The target is a DUF1311 domain-containing protein from Gluconacetobacter: MLSQRRKSSAFRAMFLLALLGGMASAHAQHMNAADAPCRAMTQNHPLVACLAAAEKQADLQRASTYRQITDAVTSQTRMELDRSERAWTAYRDAFCDTEYDSFAGGSGGPPARLACLEALTRHHIADLQTAFHWRVEKFGGTALSNTP

The starting antibody Fv, numbered sequentially along each chain: VH: DVQLQESGPSLVKPSQTLSLTCSVTGDSIAKSAVSWIRKFPGNRLEYMGYVDDDGEVDYNPSLKSRISITRDTSKNQYYLDLNSVTTEDTATYYCANGRFRYWGQGTLVTVSA VL: DIVLTQSPATLSVTPGNSVSLSCRASQSIYGLAHWYQQKSHESPRLLIKYTKTLQSGIPSRFSGSGSGTDFTLSINSVETEDFGMYFCQQAVDEPKTFGGGTKLEIK

Backbone model:
Amino acid sequence: MLSQRRKSSAFRAMFLLALLGGMASAHAQHMNAADAPCRAMTQNHPLVACLAAAEKQADLQRASTYRQITDAVTSQTRMELDRSERAWTAYRDAFCDTEYDSFAGGSGGPPARLACLEALTRHHIADLQTAFHWRVEKFGGTALSNTP
Amino acid sequence: DVQLQESGPSLVKPSQTLSLTCSVTGDSIAKSAVSWIRKFPGNRLEYMGYVDDDGEVDYNPSLKSRISITRDTSKNQYYLDLNSVTTEDTATYYCANGRFRYWGQGTLVTVSA
Amino acid sequence: DIVLTQSPATLSVTPGNSVSLSCRASQSIYGLAHWYQQKSHESPRLLIKYTKTLQSGIPSRFSGSGSGTDFTLSINSVETEDFGMYFCQQAVDEPKTFGGGTKLEIK
Repeated sequence: MLSQRRKSSAFRAMFLLALLGGMASAHAQHMNAADAPCRAMTQNHPLVACLAAAEKQADLQRASTYRQITDAVTSQTRMELDRSERAWTAYRDAFCDTEYDSFAGGSGGPPARLACLEALTRHHIADLQTAFHWRVEKFGGTALSNTP
Repeated sequence: DVQLQESGPSLVKPSQTLSLTCSVTGDSIAKSAVSWIRKFPGNRLEYMGYVDDDGEVDYNPSLKSRISITRDTSKNQYYLDLNSVTTEDTATYYCANGRFRYWGQGTLVTVSA
Repeated sequence: DIVLTQSPATLSVTPGNSVSLSCRASQSIYGLAHWYQQKSHESPRLLIKYTKTLQSGIPSRFSGSGSGTDFTLSINSVETEDFGMYFCQQAVDEPKTFGGGTKLEIK
């Protein structure tokens, strides 16, 4: 795989090509994906700050979504799901370390990692909802604990 | 895995150029950056700069007027030149990969008249 | 430059006890703190990346925590092999910088 170059020149060139309507729509780093947060940021420091906030928000939403699900399942299912969540967390961290490492210590690494963490977390939330939202609707806190 | 080793003189006179070599074995340098770090007496670490897999360099601004980092990809070697040294440049010099996962053993360079 | 201030400068501990080492950044480093160990006559050894991600081959008695500007390295049940210097590092903003270090020594 071609190693990703340093930071802002490559990042700006890719962003500019996309704005000119000619971006090859093959594959982009997470920070350049169409659904990536913070795409308006063109300077590295504001970009890192914006992506850090986005990653934190995604993780808070993951934790909230996960809690809603675990409140709606049996204790045995919770144990199995906790194991799955730990495995997913380890996968996410290792994968995003690899994207960071493609910048070989350059300043593009931090925003690339943060964007990766946000994206994989957002995708994981969708998977959790796809698998378990129906249970939250039927057995969630207000439904299960709501004695009329 | 990657192995790095520093080599060069252990004694340099003031006003001269300190020149060190980092020899890399293992994984190809085409996929890695190499950084130079020094440790002063008193245990302070200072990042000096790096050269990446495209040959681009980045230097600590405090050294930018005196430092040159280059490479020879045919030999898997990276070079540090620090010009106009003073006794304050006495330190143990390390090379490391750009992720600071693999470090050389370090070489002590003393700057003394 | 982002200044990383480590405290205490020296920490004396009897093996078996637990310790915590502090690193404070002069501005937010967004949870991207890294920790290194350096024993006498050895090169630095990466222990933890990204505040809490334990590196391969590092004993589980090491752990990291923190956010924003305040970070902690914890060692549960210190062993004799743990004595040496500990440095925190940031690579969020150039130039990359290290903390001044904490020396962990036997009491």

All structures and outcomes here are computed predictions of the binding interface, not measurements.

What happens when heavy R99K is paired with light L32V? Heavy Arg99, in CDR-H3, forms a salt bridge with target Asp101, and light Leu32, in CDR-L1, rests on target Pro110.

Result: Predicted binding is unchanged, and the starting design remains the template. The pose shifts, and Lys99 touches Asp101 without the salt bridge. Val32 meets target Tyr100, which also hydrogen-bonds to the light Ala91 backbone. Gains and losses may cancel.

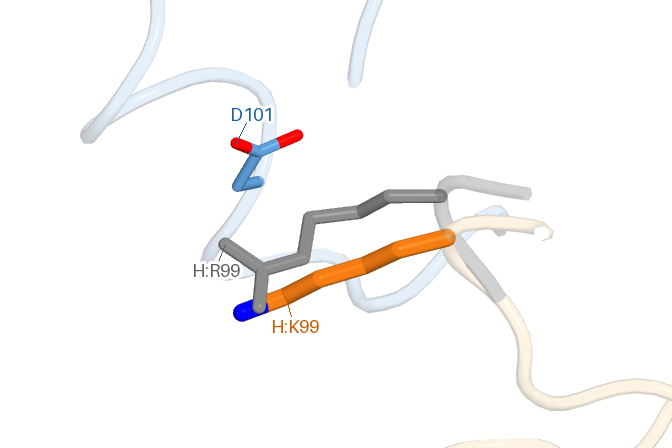
Heavy R99K near Asp101, with the old side chain gray, the new one orange and target residues blue. In every panel, a dashed line is a polar contact in that particular model; the text follows the consensus of the predictions, so the two can differ.

What about light Y30Q with light T53V? Tyr30, in CDR-L1, lies against target Val48, Ala49 and Ala52, while Thr53, in CDR-L2, grazes target Asp97.

Result: The variant ranks worse and has no reliable pose. Glutamine may cover this nonpolar helical patch poorly, but the two mutations cannot be judged separately.

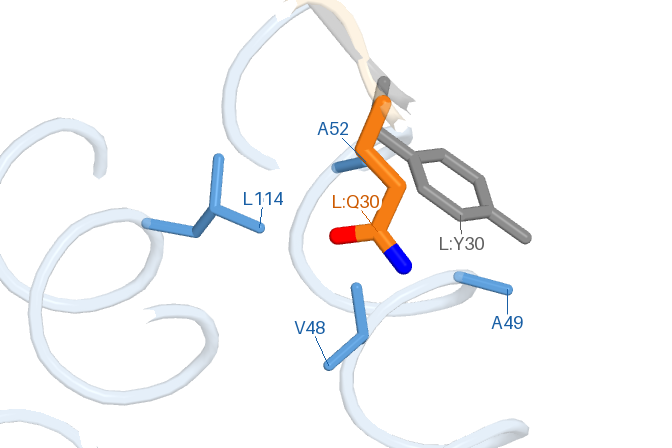
Light Y30Q, overlaid on the template's pose, with target Val48, Ala49, Ala52 and Leu114.

How does light K96S fare? This CDR-L3 lysine touches target Gly105 and hydrogen-bonds to its backbone.

Result: Predicted binding is reduced, and the model cannot place the antibody with confidence. Serine is probably too short to reach that backbone.

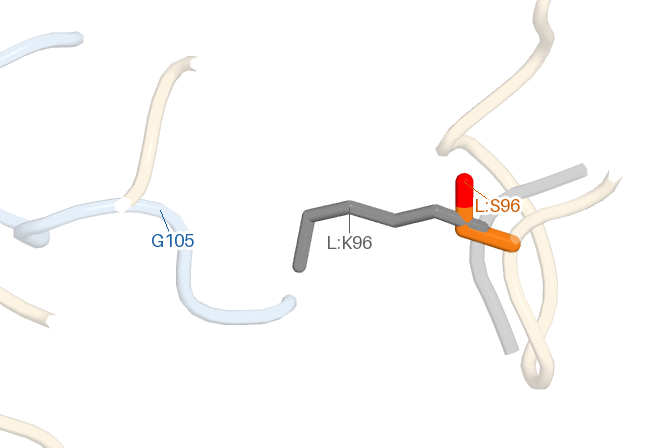
Light K96S beside target Gly105.

What does heavy G98I do? Gly98, in CDR-H3, brushes target Ala104 and Gly105.

Result: It is predicted to destabilize the complex, leaving the pose uncertain. A branched side chain may crowd the target loop or distort CDR-H3.

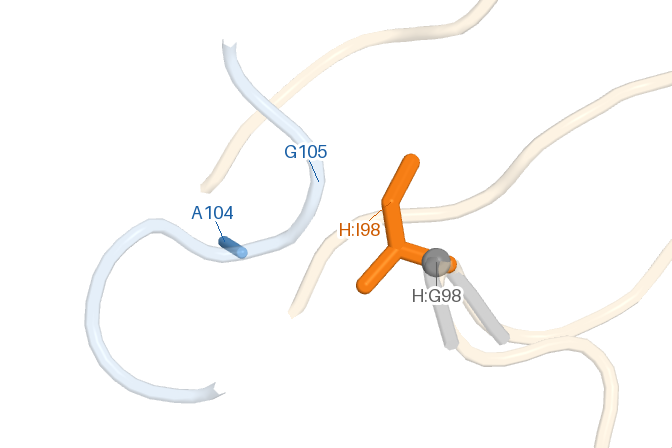
Heavy G98I with target Ala104 and Gly105.

Does heavy D58Y make a difference? Asp58, in CDR-H2, has no consistent contact with the target.

Result: The variant ranks about the same and is set aside. Tyrosine finds no lasting partner either, which likely explains the indifference.

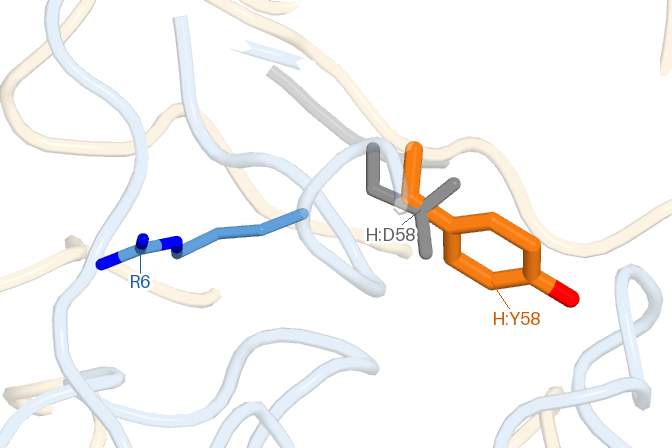
Heavy D58Y and target Arg6.

What follows from light Y30W plus light A91R? Tyr30 covers the target's Val48 patch, and Ala91, in CDR-L3, lightly touches target Tyr100 and Pro110.

Result: The pair is predicted to weaken binding, and no dependable pose emerges. Either larger side chain could be hard to fit, and arginine also brings a charge close to target Arg113's helix.

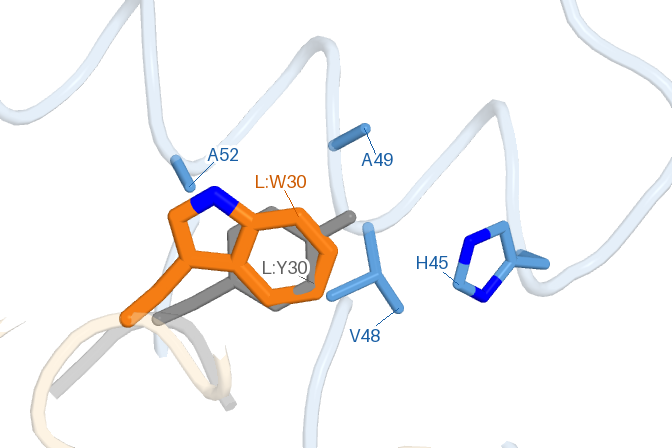
Light Y30W with target His45, Val48, Ala49 and Ala52.

How does the complex respond to heavy Y50S? This CDR-H2 tyrosine lies against target Gly106.

Result: It ranks worse, with the binding pose unresolved. Glycine lets a flat ring approach the backbone closely, and serine probably cannot replace that surface.

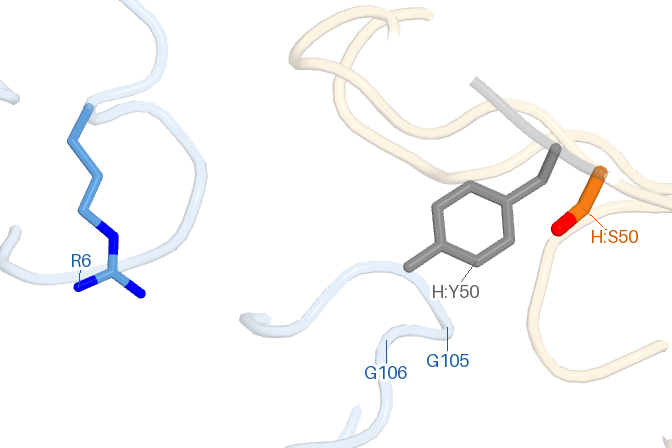
Heavy Y50S with target Arg6, Gly105 and Gly106.

What is the effect of light Y50F? In CDR-L2, Tyr50 sits against target Asp97 and Arg113.

Result: Predicted binding is improved, and this variant becomes the template. Phe50 keeps both contacts and adds target Tyr100, while heavy Arg99 gains target Ala104. Without its hydroxyl, the ring may settle more snugly.

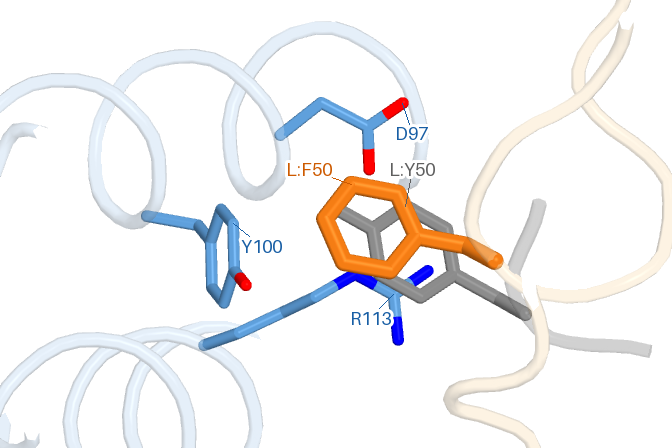
Light Y50F among target Asp97, Tyr100 and Arg113.

What does light L32F bring? Leu32 leans on target Pro110.

Result: The mutation is predicted to stabilize the complex and joins the template. Phe32 contacts target Tyr100, Pro110, Arg113 and Leu114, although heavy Arg99 loses Ala104. The ring appears to fill space that leucine leaves open.

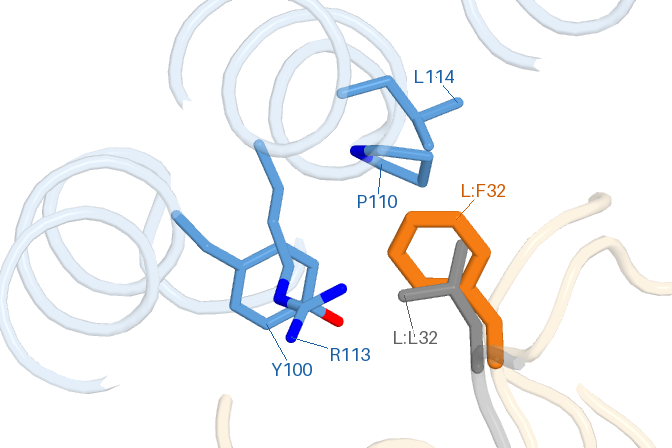
Light L32F with target Tyr100, Pro110, Arg113 and Leu114.

How does light F50R compare? Phe50 touches target Asp97, Tyr100 and Arg113.

Result: The variant ranks worse, so Phe50 stays. Arg50 forms a salt bridge with Asp97 but puts its positive charge near Arg113. Heavy Arg99 regains target Ala104, while light Lys96 loses its hydrogen bond to target Gly105. Repulsion and the lost bond plausibly outweigh the new ion pair.

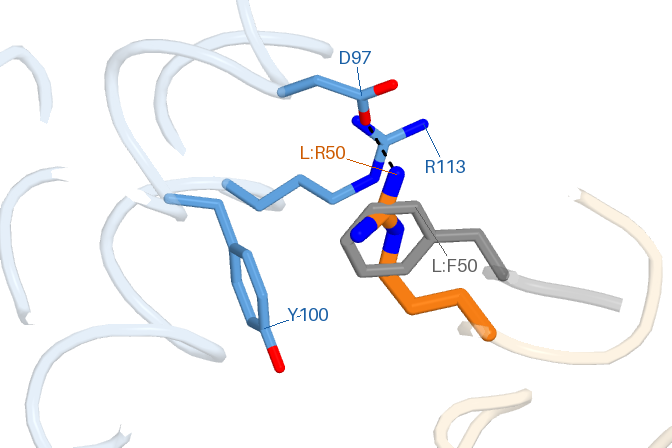
Light F50R among target Asp97, Tyr100 and Arg113.

What comes of heavy A33D? Ala33, in CDR-H1, only skims target Ala104.

Result: Predicted binding is unchanged, and the template stands. Asp33 is just as peripheral. The pose shifts, adding a hydrogen bond from the light Ala91 backbone to target Tyr100 but parting heavy Tyr50 from target Gly106, perhaps an even trade.

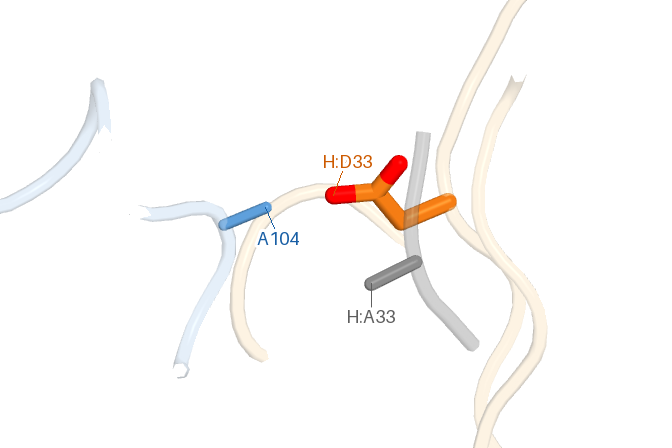
Heavy A33D beside target Ala104.

What happens with light D93L? Asp93, in CDR-L3, touches target His45 and hydrogen-bonds to it.

Result: The mutation is predicted to strengthen binding and is carried forward. Leu93 lies against His45, and light Tyr30 now hydrogen-bonds to that histidine. Leucine likely offers nonpolar contact without the cost of stripping water from a charge.

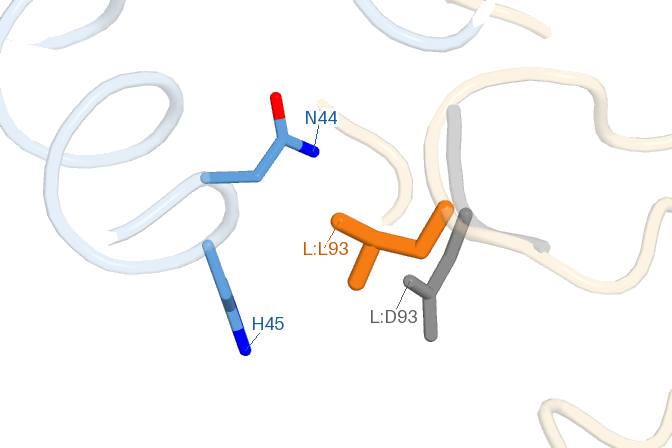
Light D93L with target Asn44 and His45.

What does light F32L do in this background? Phe32 sits among target Tyr100, Pro110, Arg113 and Leu114.

Result: Predicted binding is reduced, and the template keeps Phe32. Leucine only grazes Pro110 and Arg113, and a salt bridge between light framework Lys49 and target Asp97 disappears. The reversal supports the idea that the ring fills this site better.

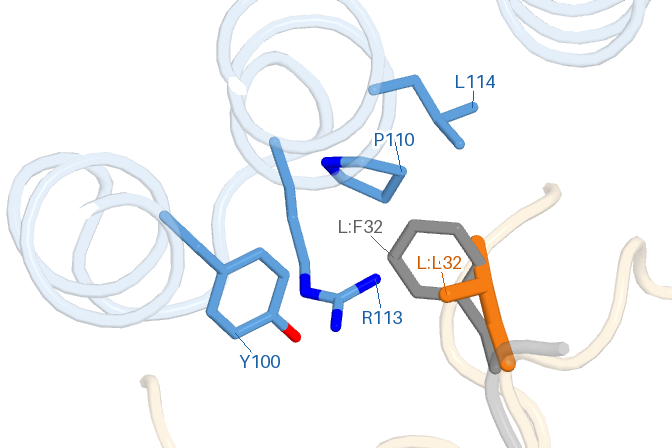
Light F32L with target Tyr100, Pro110, Arg113 and Leu114.

Does heavy A30S change anything? Ala30, in CDR-H1, makes no regular contact with the target.

Result: The variant ranks level with the template and is not adopted. Serine also stays clear of the target. Light Lys49 again loses its salt bridge to target Asp97, suggesting that this bridge matters little.

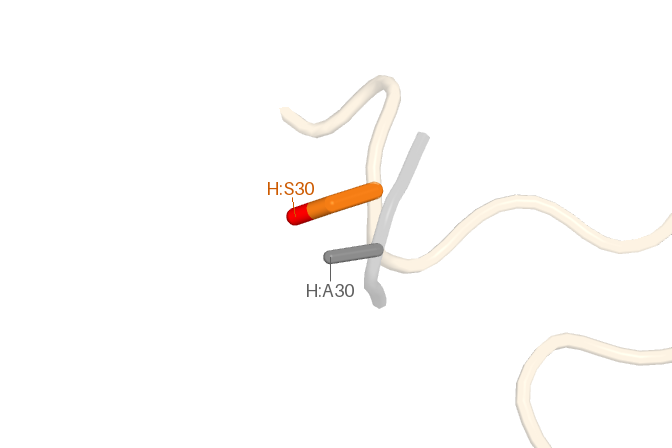
Heavy A30S, with no target residue close enough to draw.

What if heavy A30S comes with light A91S? Ala30 is away from the interface, while Ala91 brushes target Tyr100 and Pro110.

Result: This variant ranks better and becomes the template. Ser91 hydrogen-bonds to Tyr100, although light Tyr30 loses its bond to target His45 and light Val92 eases off Pro110. Since A30S alone is neutral, the gain probably comes from Ser91, which supplies a polar partner with little added bulk.

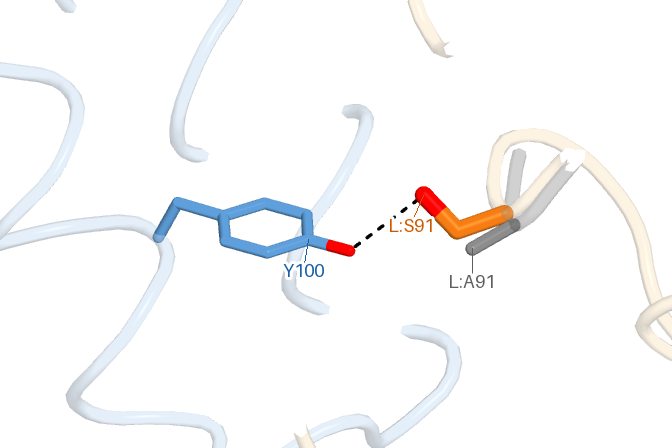
Light A91S beside target Tyr100.

How do heavy R99N and light V92L fare together? Arg99 forms its salt bridge with target Asp101, and Val92, in CDR-L3, grazes target Asn44, Val48 and Pro110.

Result: Predicted binding holds steady, so the template is retained. Asn99 only skims target Asp101, Ala104 and Gly105, but light Lys49 picks up a salt bridge with Asp101. Leu92 settles against Val48 as light Tyr30 leaves it. These exchanges may offset one another.

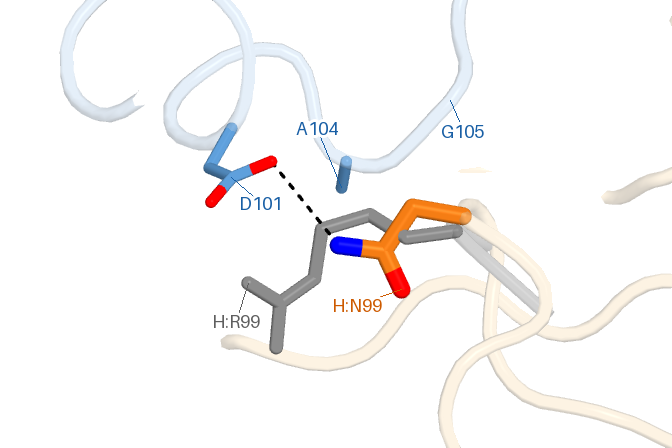
Heavy R99N with target Asp101, Ala104 and Gly105.

The best design carries heavy A30S and light L32F, Y50F, A91S and D93L. It ranks far better than the start, and its interface is predicted with confidence.

Its sequence is: VH: DVQLQESGPSLVKPSQTLSLTCSVTGDSISKSAVSWIRKFPGNRLEYMGYVDDDGEVDYNPSLKSRISITRDTSKNQYYLDLNSVTTEDTATYYCANGRFRYWGQGTLVTVSA VL: DIVLTQSPATLSVTPGNSVSLSCRASQSIYGFAHWYQQKSHESPRLLIKFTKTLQSGIPSRFSGSGSGTDFTLSINSVETEDFGMYFCQQSVLEPKTFGGGTKLEIK

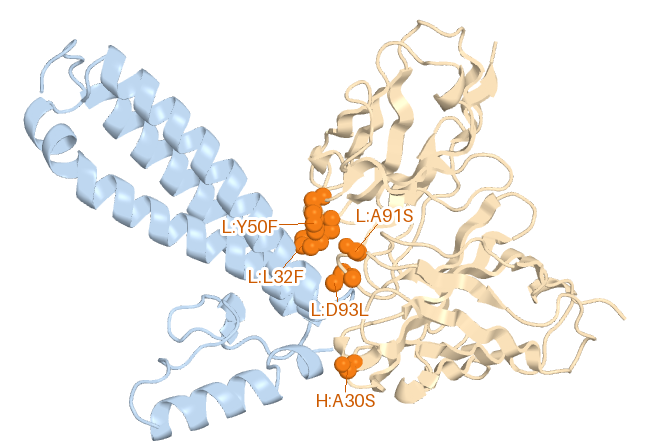
The final complex, with the target pale blue, the antibody pale orange and the mutated side chains as orange spheres.

The predictions favor phenylalanines at light 32 and 50, packed around target Tyr100 and Arg113, and a small serine at light 91 to hydrogen-bond to Tyr100. On the target helix bearing His45 and Val48, they favor leucine over aspartate at light 93. Light Tyr30 is worth keeping there too, although its replacements appear only in paired mutations.

At the target's glycine-rich loop, the models prefer the long light Lys96 reaching the Gly105 backbone, the flat heavy Tyr50 against Gly106, and glycine at heavy 98. Heavy Arg99 pairs with target Asp101, but variants that replace it alongside another mutation hold their rank. Heavy 30, 33 and 58 are indifferent to the substitutions tried.

The predictions argue against shortening light Lys96 or heavy Tyr50, adding bulk at heavy 98, giving up the ring at light 32, or placing a positive charge at light 50 beside target Arg113.